# Mutational analysis of a minibinder against a Solirubrobacter transport protein

The target is the branched-chain amino acid transport system ATP-binding protein from Solirubrobacter.

Target sequence: MIEVAPGTIVAVLGHDGAPARAVRCFAGRGYVPPGRRVFGSLTVEENLAVGAYGRPKRYDRVYDRFPRLRERRRQRAGTLSGGEQQLLVIARALMGEPELLVLEDPSAGLAPPAIQAVAEAIAGLTVLIADEHLALARAAAQRVVLVEGGTTIFDLPREEAFADVRLGSGFLSSG

Starting minibinder: DEPLYSQLFKRQMMEMIESLSDKKLAKKLINEFKKAIKKFDKMKADEQIQKNVDELKKRVEKVE

All structures and mutational effects described here are computational predictions rather than measurements.

## The two helices facing the target

The starting design is the first template, the best design so far against which a mutant is compared. Leu4Gln and Gln12Tyr alter its first helix, where Leu4 rests against target Arg24 and Gln12 hydrogen-bonds to the backbone of target Tyr31. Judged against the template, the mutant's predicted hold is far looser. Gln4 only grazes Arg24, while Tyr12 lies against target Gly28 and Tyr31 and bonds to the Gly28 backbone. Binder Phe9 loses target Phe39, so the larger ring may displace the helix.

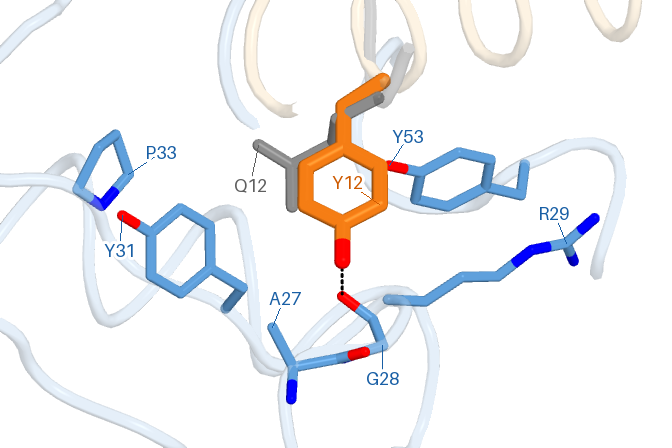
Gln12Tyr near target Gly28 and Tyr31, with the old side chain gray, the new one orange and target residues blue. Here and below, any dashes link polar atoms that lie close in one sampled model; the text counts only contacts that most of the models share.

Leu29Val and Phe40Glu affect the second helix, where Leu29 touches target Phe39 and Val50, and Phe40 meets target Arg37. Following these mutations, the modelled complex is less stable. Val29 reaches only Val50, and Glu40 forms a salt bridge with Arg37, which loses its hydrogen bond to binder Tyr5. Binder Phe9 also leaves Phe39, suggesting that the new charge pair cannot repay poorer burial of that ring.

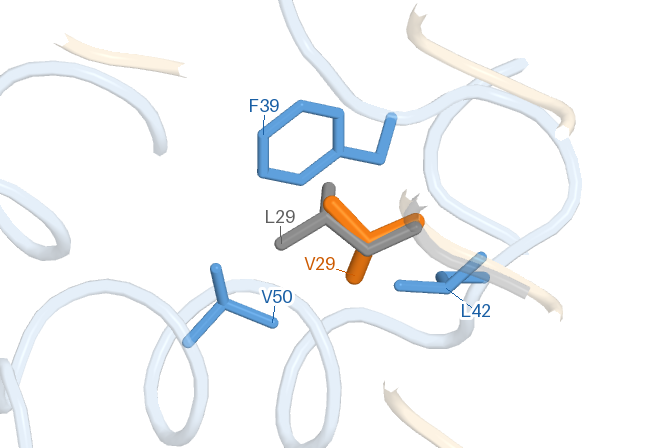
Leu29Val beside target Phe39, Leu42 and Val50.

Tyr5His replaces a ring that touches target Pro34 and bonds to Arg37, while Met16Val shortens a side chain spanning target Phe39, Val50 and Tyr53. The result is much poorer predicted binding. The mutant cannot be placed reliably, so its contacts are unknown; valine's short reach and low helix propensity may contribute.

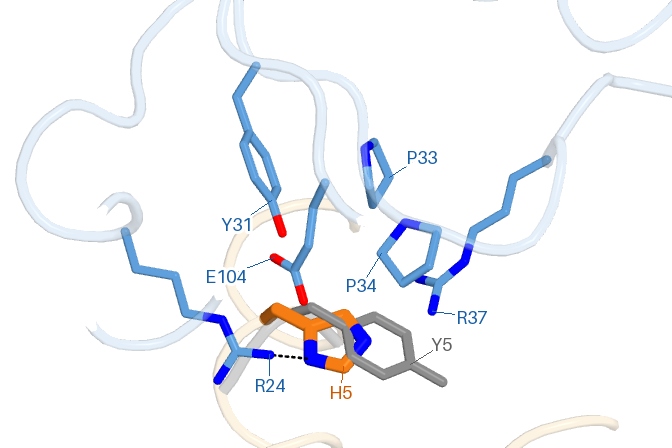
Tyr5His near target Pro34, Arg37 and Glu104.

Leu8Trp and Leu25Tyr enlarge two leucines, the former against target Arg24, Ala27 and Tyr31, the latter against target Leu42, Glu46 and Val50. If both are introduced, severe impairment of binding is expected. No dependable arrangement emerges, perhaps because one or both sites lack room for an aromatic ring.

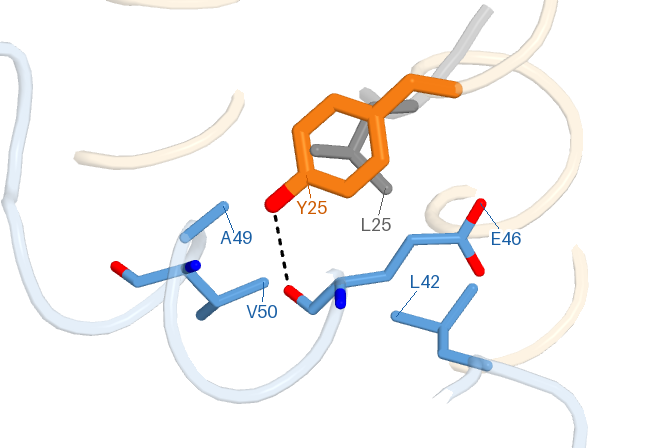
Leu25Tyr among target Leu42, Glu46, Ala49 and Val50.

Leu29Asn makes a neighbour of target Phe39 and Val50 polar. It accompanies Glu32Lys, which replaces a glutamate that touches Phe39 and hydrogen-bonds to the target's Gly40 and Ser41 backbone and Ser41 side chain. According to the model, the pair likely diminishes binding greatly. The docking is uncertain, but asparagine would cover a hydrophobic patch poorly, and lysine's side chain cannot accept hydrogen bonds.

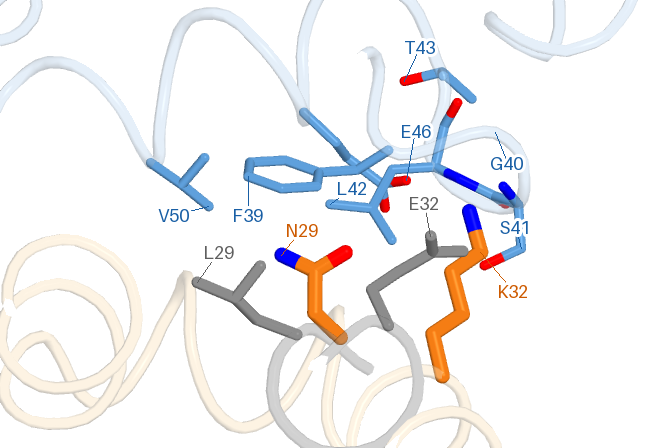
Glu32Lys and Leu29Asn, overlaid on the earlier design's pose, near target Phe39, Gly40, Ser41 and Val50.

## Around target Tyr53, Tyr31 and Arg37

Ser19His and Phe40Leu change residues that touch target Tyr53 and Arg37, respectively. Predicted binding moves in neither direction appreciably, and the starting design remains the template. His19 stays against Tyr53, whereas Leu40 has no lasting partner, suggesting that the contact at binder position 40 is dispensable.

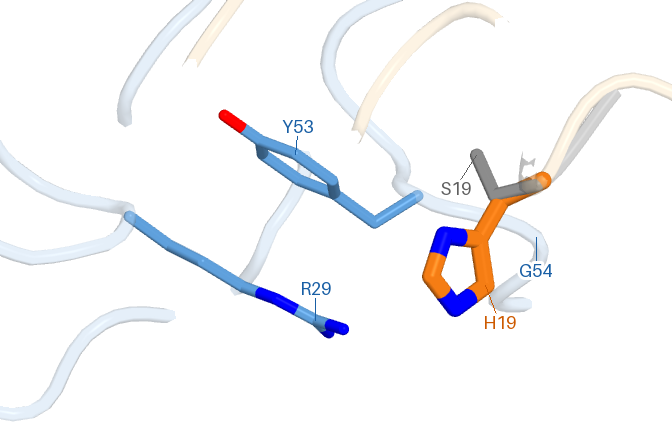
Ser19His beside target Tyr53 and Gly54.

Leu8Ile reshapes the contact with target Arg24, Ala27 and Tyr31, and Phe9His replaces the ring lying among target Pro33, Arg37 and Phe39. Relative to the template, the computed hold is neither firmer nor looser, and neither mutation is kept. Ile8 gives up Arg24, while His9 retains all its partners, probably because it too is a flat ring.

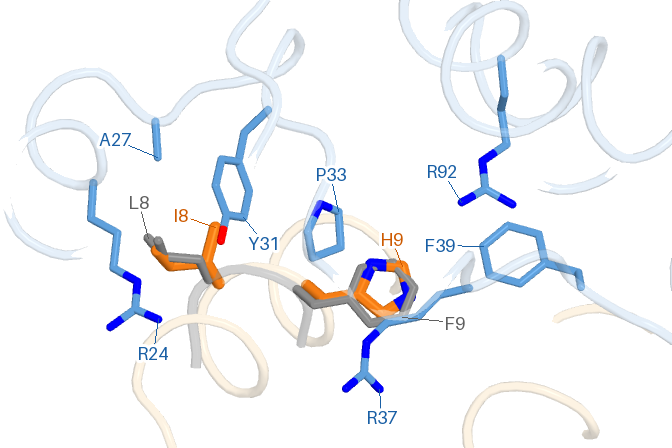
Phe9His and Leu8Ile near target Tyr31, Pro33, Arg37 and Phe39.

Phe9Arg puts a charge at that same site, and Glu15His replaces a residue that pairs with target Arg29 and leans on Tyr53. The direction of predicted binding is sharply downward. His15 keeps only Tyr53, and binder Leu4 loses target Arg24. Arg9 leaves target Phe39 and lies near target Arg37 and Arg92, making charge repulsion a plausible cause.

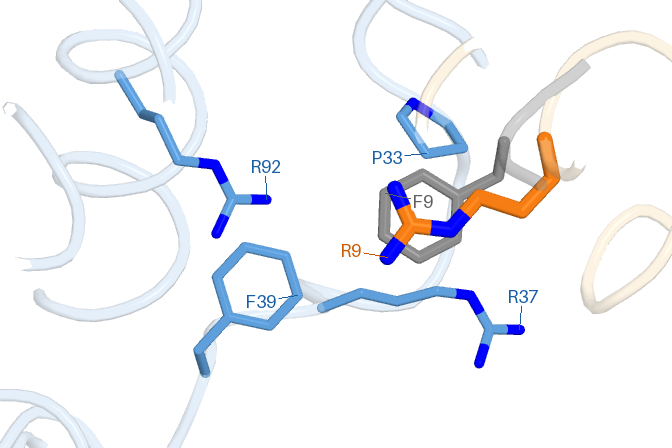
Phe9Arg among target Pro33, Arg37, Phe39 and Arg92.

Ser6Ala, at a position without steady target contact, is combined with Leu8Ile, at the leucine facing target Arg24, Ala27 and Tyr31. The outcome is improved predicted binding, and this mutant becomes the template. Ile8 again keeps Ala27 and Tyr31, and binder Ser19 gains a hydrogen bond to the backbone of target Gly54. Alanine may stabilize the helix, although neither mutation is tested alone.

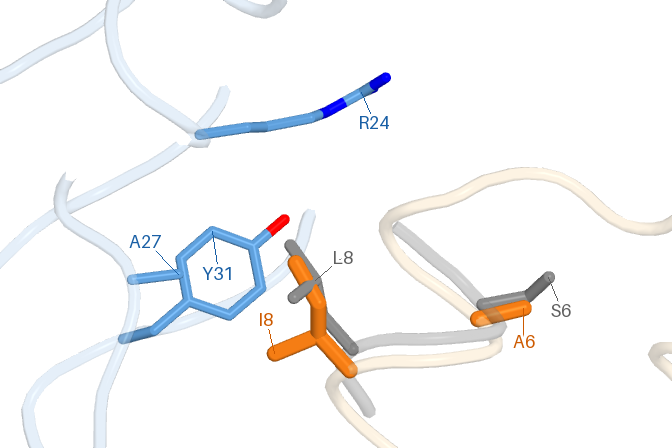
Leu8Ile and Ser6Ala with target Arg24, Ala27 and Tyr31.

## The target's Phe39 loop and adjoining helix

Lys28Ala removes a side chain that lies along target Leu42 and forms a salt bridge with Glu46, while Glu32Asn shortens the partner of target Gly40 and Ser41. With both introduced, the expected verdict is a large impairment. Ala28 scarcely reaches Leu42, and Asn32 keeps target Phe39 and the Ser41 side chain but not the backbone bonds. The bond from binder Ser19 to target Gly54 also disappears, and these polar losses probably add up.

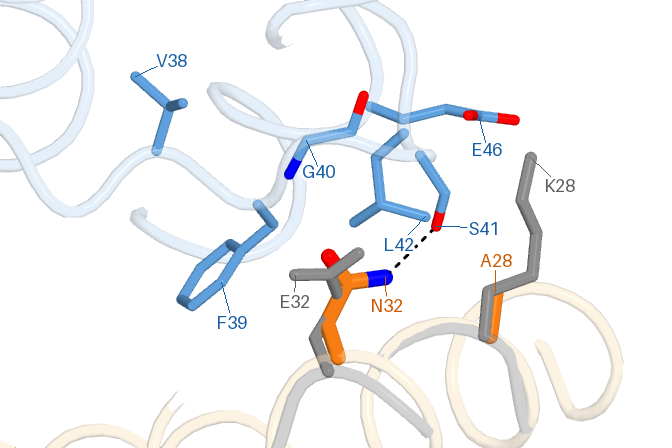
Glu32Asn and Lys28Ala near target Gly40, Ser41, Leu42 and Glu46.

Phe9His returns with Met13Thr; both original residues touch target Phe39, and Phe9 also meets target Pro33 and Arg37. The model indicates that binding is likely diminished. Both replacements keep their partners, but binder Tyr5 loses target Arg24 and its bond to Arg37, and binder Ser19 loses its bond to target Gly54. More polar side chains may shield Phe39 less well.

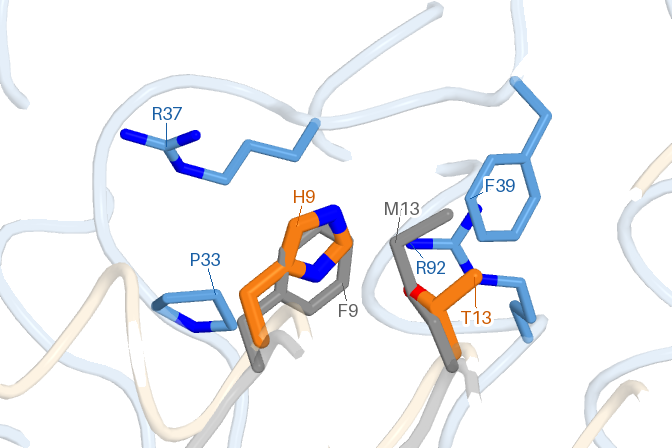
Phe9His and Met13Thr near target Pro33, Arg37 and Phe39.

Met13Thr, facing target Phe39, is next paired with Ile37Val, at a position with no stable target partner. Computed binding shows no clear shift, and the template stands. Thr13 still touches Phe39. This tolerance points to histidine, or its combination with threonine, as the likelier burden in the preceding mutant.

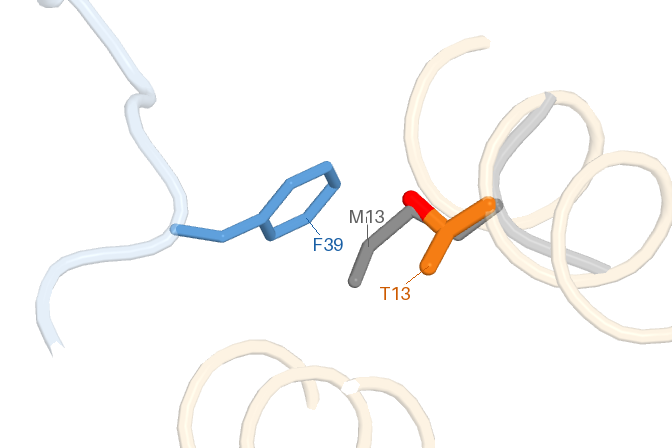
Met13Thr beside target Phe39.

Leu25Met alters the contact with target Leu42, Glu46 and Val50, and Lys35Tyr replaces a lysine that just brushes target Ser41. Compared with the template, the predicted hold is looser. Met25 loses Leu42, and Tyr35 finds no steady partner. Leucine's branched shape may fill this site better than methionine's linear chain.

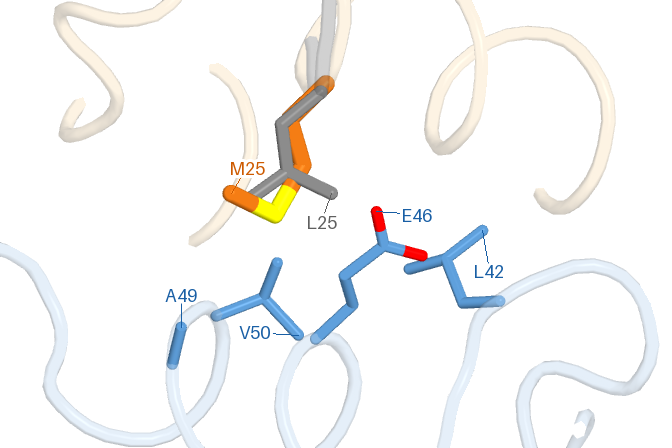
Leu25Met among target Leu42, Glu46 and Val50.

Met13Leu and Leu29Ile make conservative changes to two residues touching target Phe39, the latter also touching Val50. After these mutations, the modelled complex is far less stable. Both retain their partners and binder Gln12 gains contact with target Tyr31, but binder Phe9 and Ser19 lose their links to target Phe39 and Gly54, respectively. Altered branching may disturb the fit, though the contacts do not fully explain so large an effect.

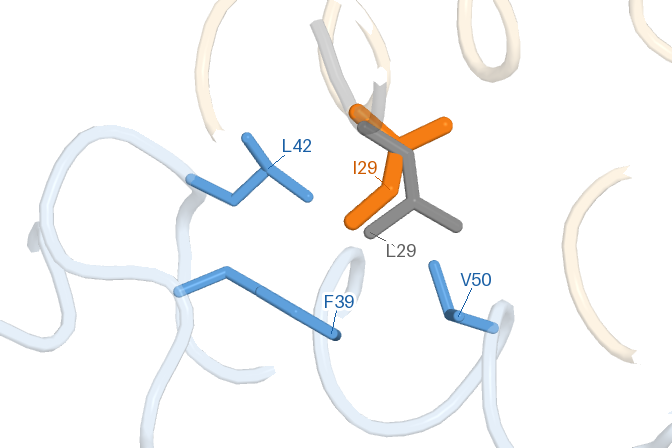
Leu29Ile beside target Phe39, Leu42 and Val50.

Ile8Trp adds bulk against target Ala27 and Tyr31, while Glu32Gly removes the side chain bonded to target Gly40 and Ser41. The net result is much poorer predicted binding. The model settles on no trustworthy pose; crowding, lost hydrogen bonds and a helix loosened by glycine are all possible causes.

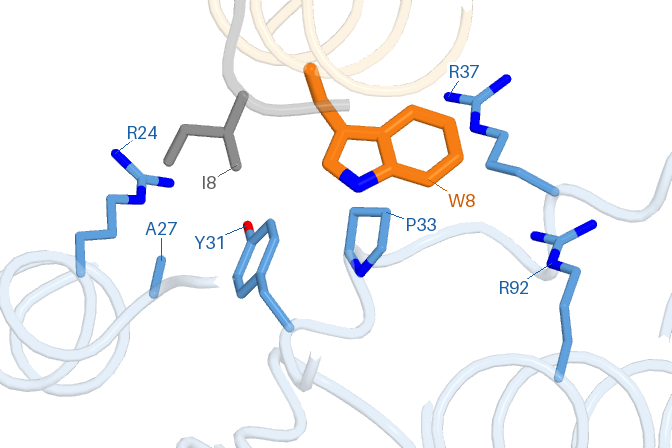
Ile8Trp near target Arg24, Ala27 and Tyr31.

Glu32Gln neutralizes that same glutamate, and Phe40Glu replaces the ring beside target Arg37. If the two are introduced, binding is expected to suffer. Gln32 loses the bond to the target Ser41 backbone, and Glu40 makes no lasting contact. Binder Tyr5 lies against target Pro33 and Arg37 but loses its hydrogen bond, as does binder Ser19. The loop may prefer a carboxylate, although the other mutant carrying Phe40Glu also fares poorly.

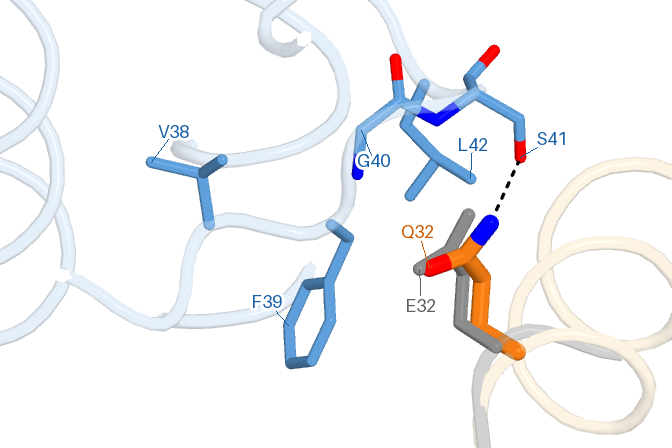
Glu32Gln beside target Phe39, Gly40 and Ser41.

## The interface rim and outlying positions

Lys10Leu changes a residue without steady target contact, and Glu15Asp shortens the partner of target Arg29 and Tyr53. By the model's account, the pair likely enhances binding, and it is carried into the template. Asp15 keeps Tyr53 but loses the salt bridge. Binder Glu2 now pairs with target Arg37, and binder Tyr5 moves its hydrogen bond from Arg37 to target Glu104. Binder Ile8 and Phe9 release target Ala27 and Pro33, respectively. The first helix may seat more favorably, though the credit cannot be assigned to either mutation.

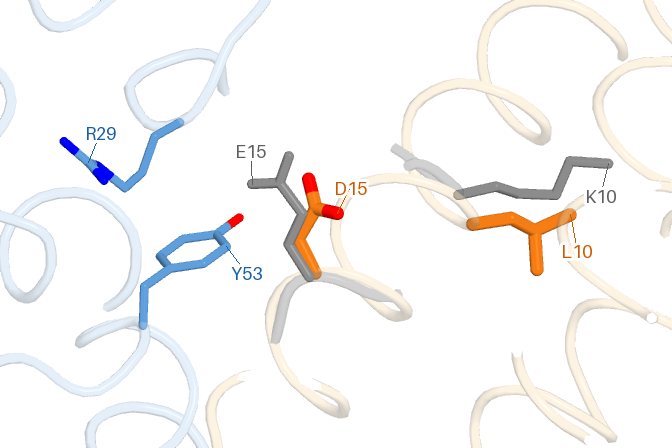
Glu15Asp and Lys10Leu with target Arg29 and Tyr53.

Pro3Ala, in the first helix, and Ala45Pro, in a loop, change residues that do not steadily engage the target. Predicted binding trends neither up nor down, so the template is retained. The new residues also lack partners. Binder Lys28 gains packing against target Glu46, while binder Glu2 loses its salt bridge to target Arg37, suggesting that this bridge is not essential.

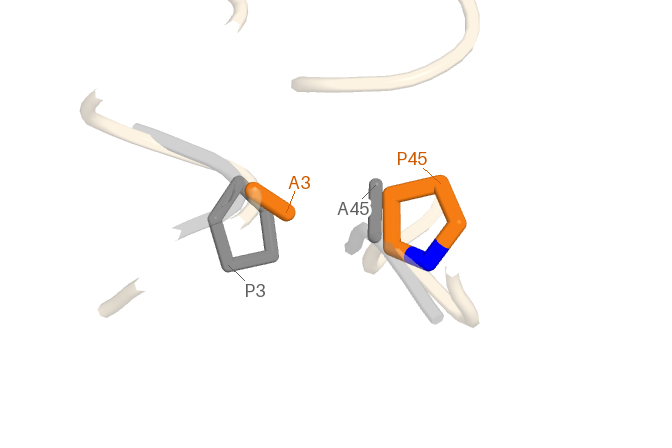
Pro3Ala and Ala45Pro, with no target residue near enough to draw.

Asp46Ser and Gln50Lys alter a loop and the third helix, again at positions without lasting target contact. Set against the template, the computed hold is about as firm, and the mutations are not adopted. Neither new residue engages the target, which probably explains why the added net positive charge matters little.

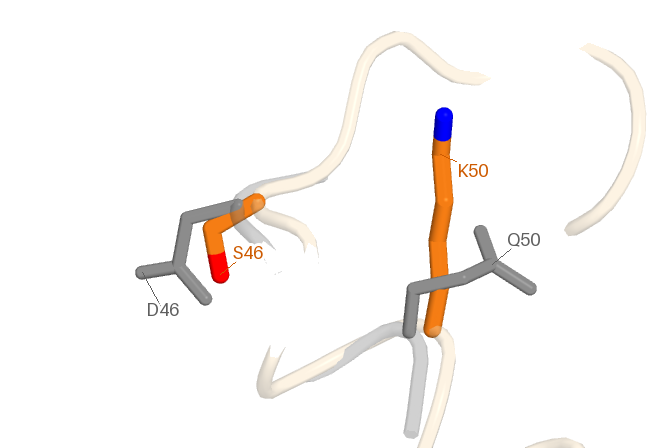
Asp46Ser and Gln50Lys, with no target residue close enough to show.

## The interface as a whole

The best design carries Ser6Ala, Leu8Ile, Lys10Leu and Glu15Asp. It is predicted to bind far better than the starting design, and its interface is modelled with confidence.

Final sequence: DEPLYAQIFLRQMMDMIESLSDKKLAKKLINEFKKAIKKFDKMKADEQIQKNVDELKKRVEKVE

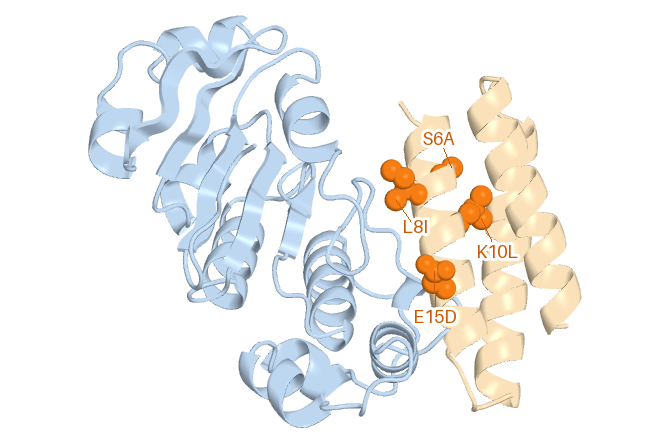
The final complex, with the target pale blue, the binder pale orange and side chains that differ from the start as orange spheres.

The predictions favor a closely fitted hydrophobic surface over target Phe39, Leu42, Val50 and Tyr53, supplied by binder Phe9, Met13, Met16, Leu20, Leu25 and Leu29. Around it they favor specific polar contacts: binder Glu32 with target Ser41, binder Lys28 with target Glu46, and binder Gln12 and Ser19 with the target backbone. The first helix also presents aliphatic Leu4 and Ile8 to target Arg24 and Tyr31, Tyr5 to target Pro34 and Glu104, and a short Asp15 to target Tyr53, without needing a salt bridge to target Arg29.

Because the mutations come in pairs, individual preferences remain inferences. The predictions nonetheless argue against large aromatic residues at binder positions 8, 12 and 25, positive charge at position 9, and replacing Leu29 or Glu32 even with close relatives. Positions without direct contact offer more freedom, and both predicted gains include a nonpolar, helix-favoring residue at such a position in the first helix.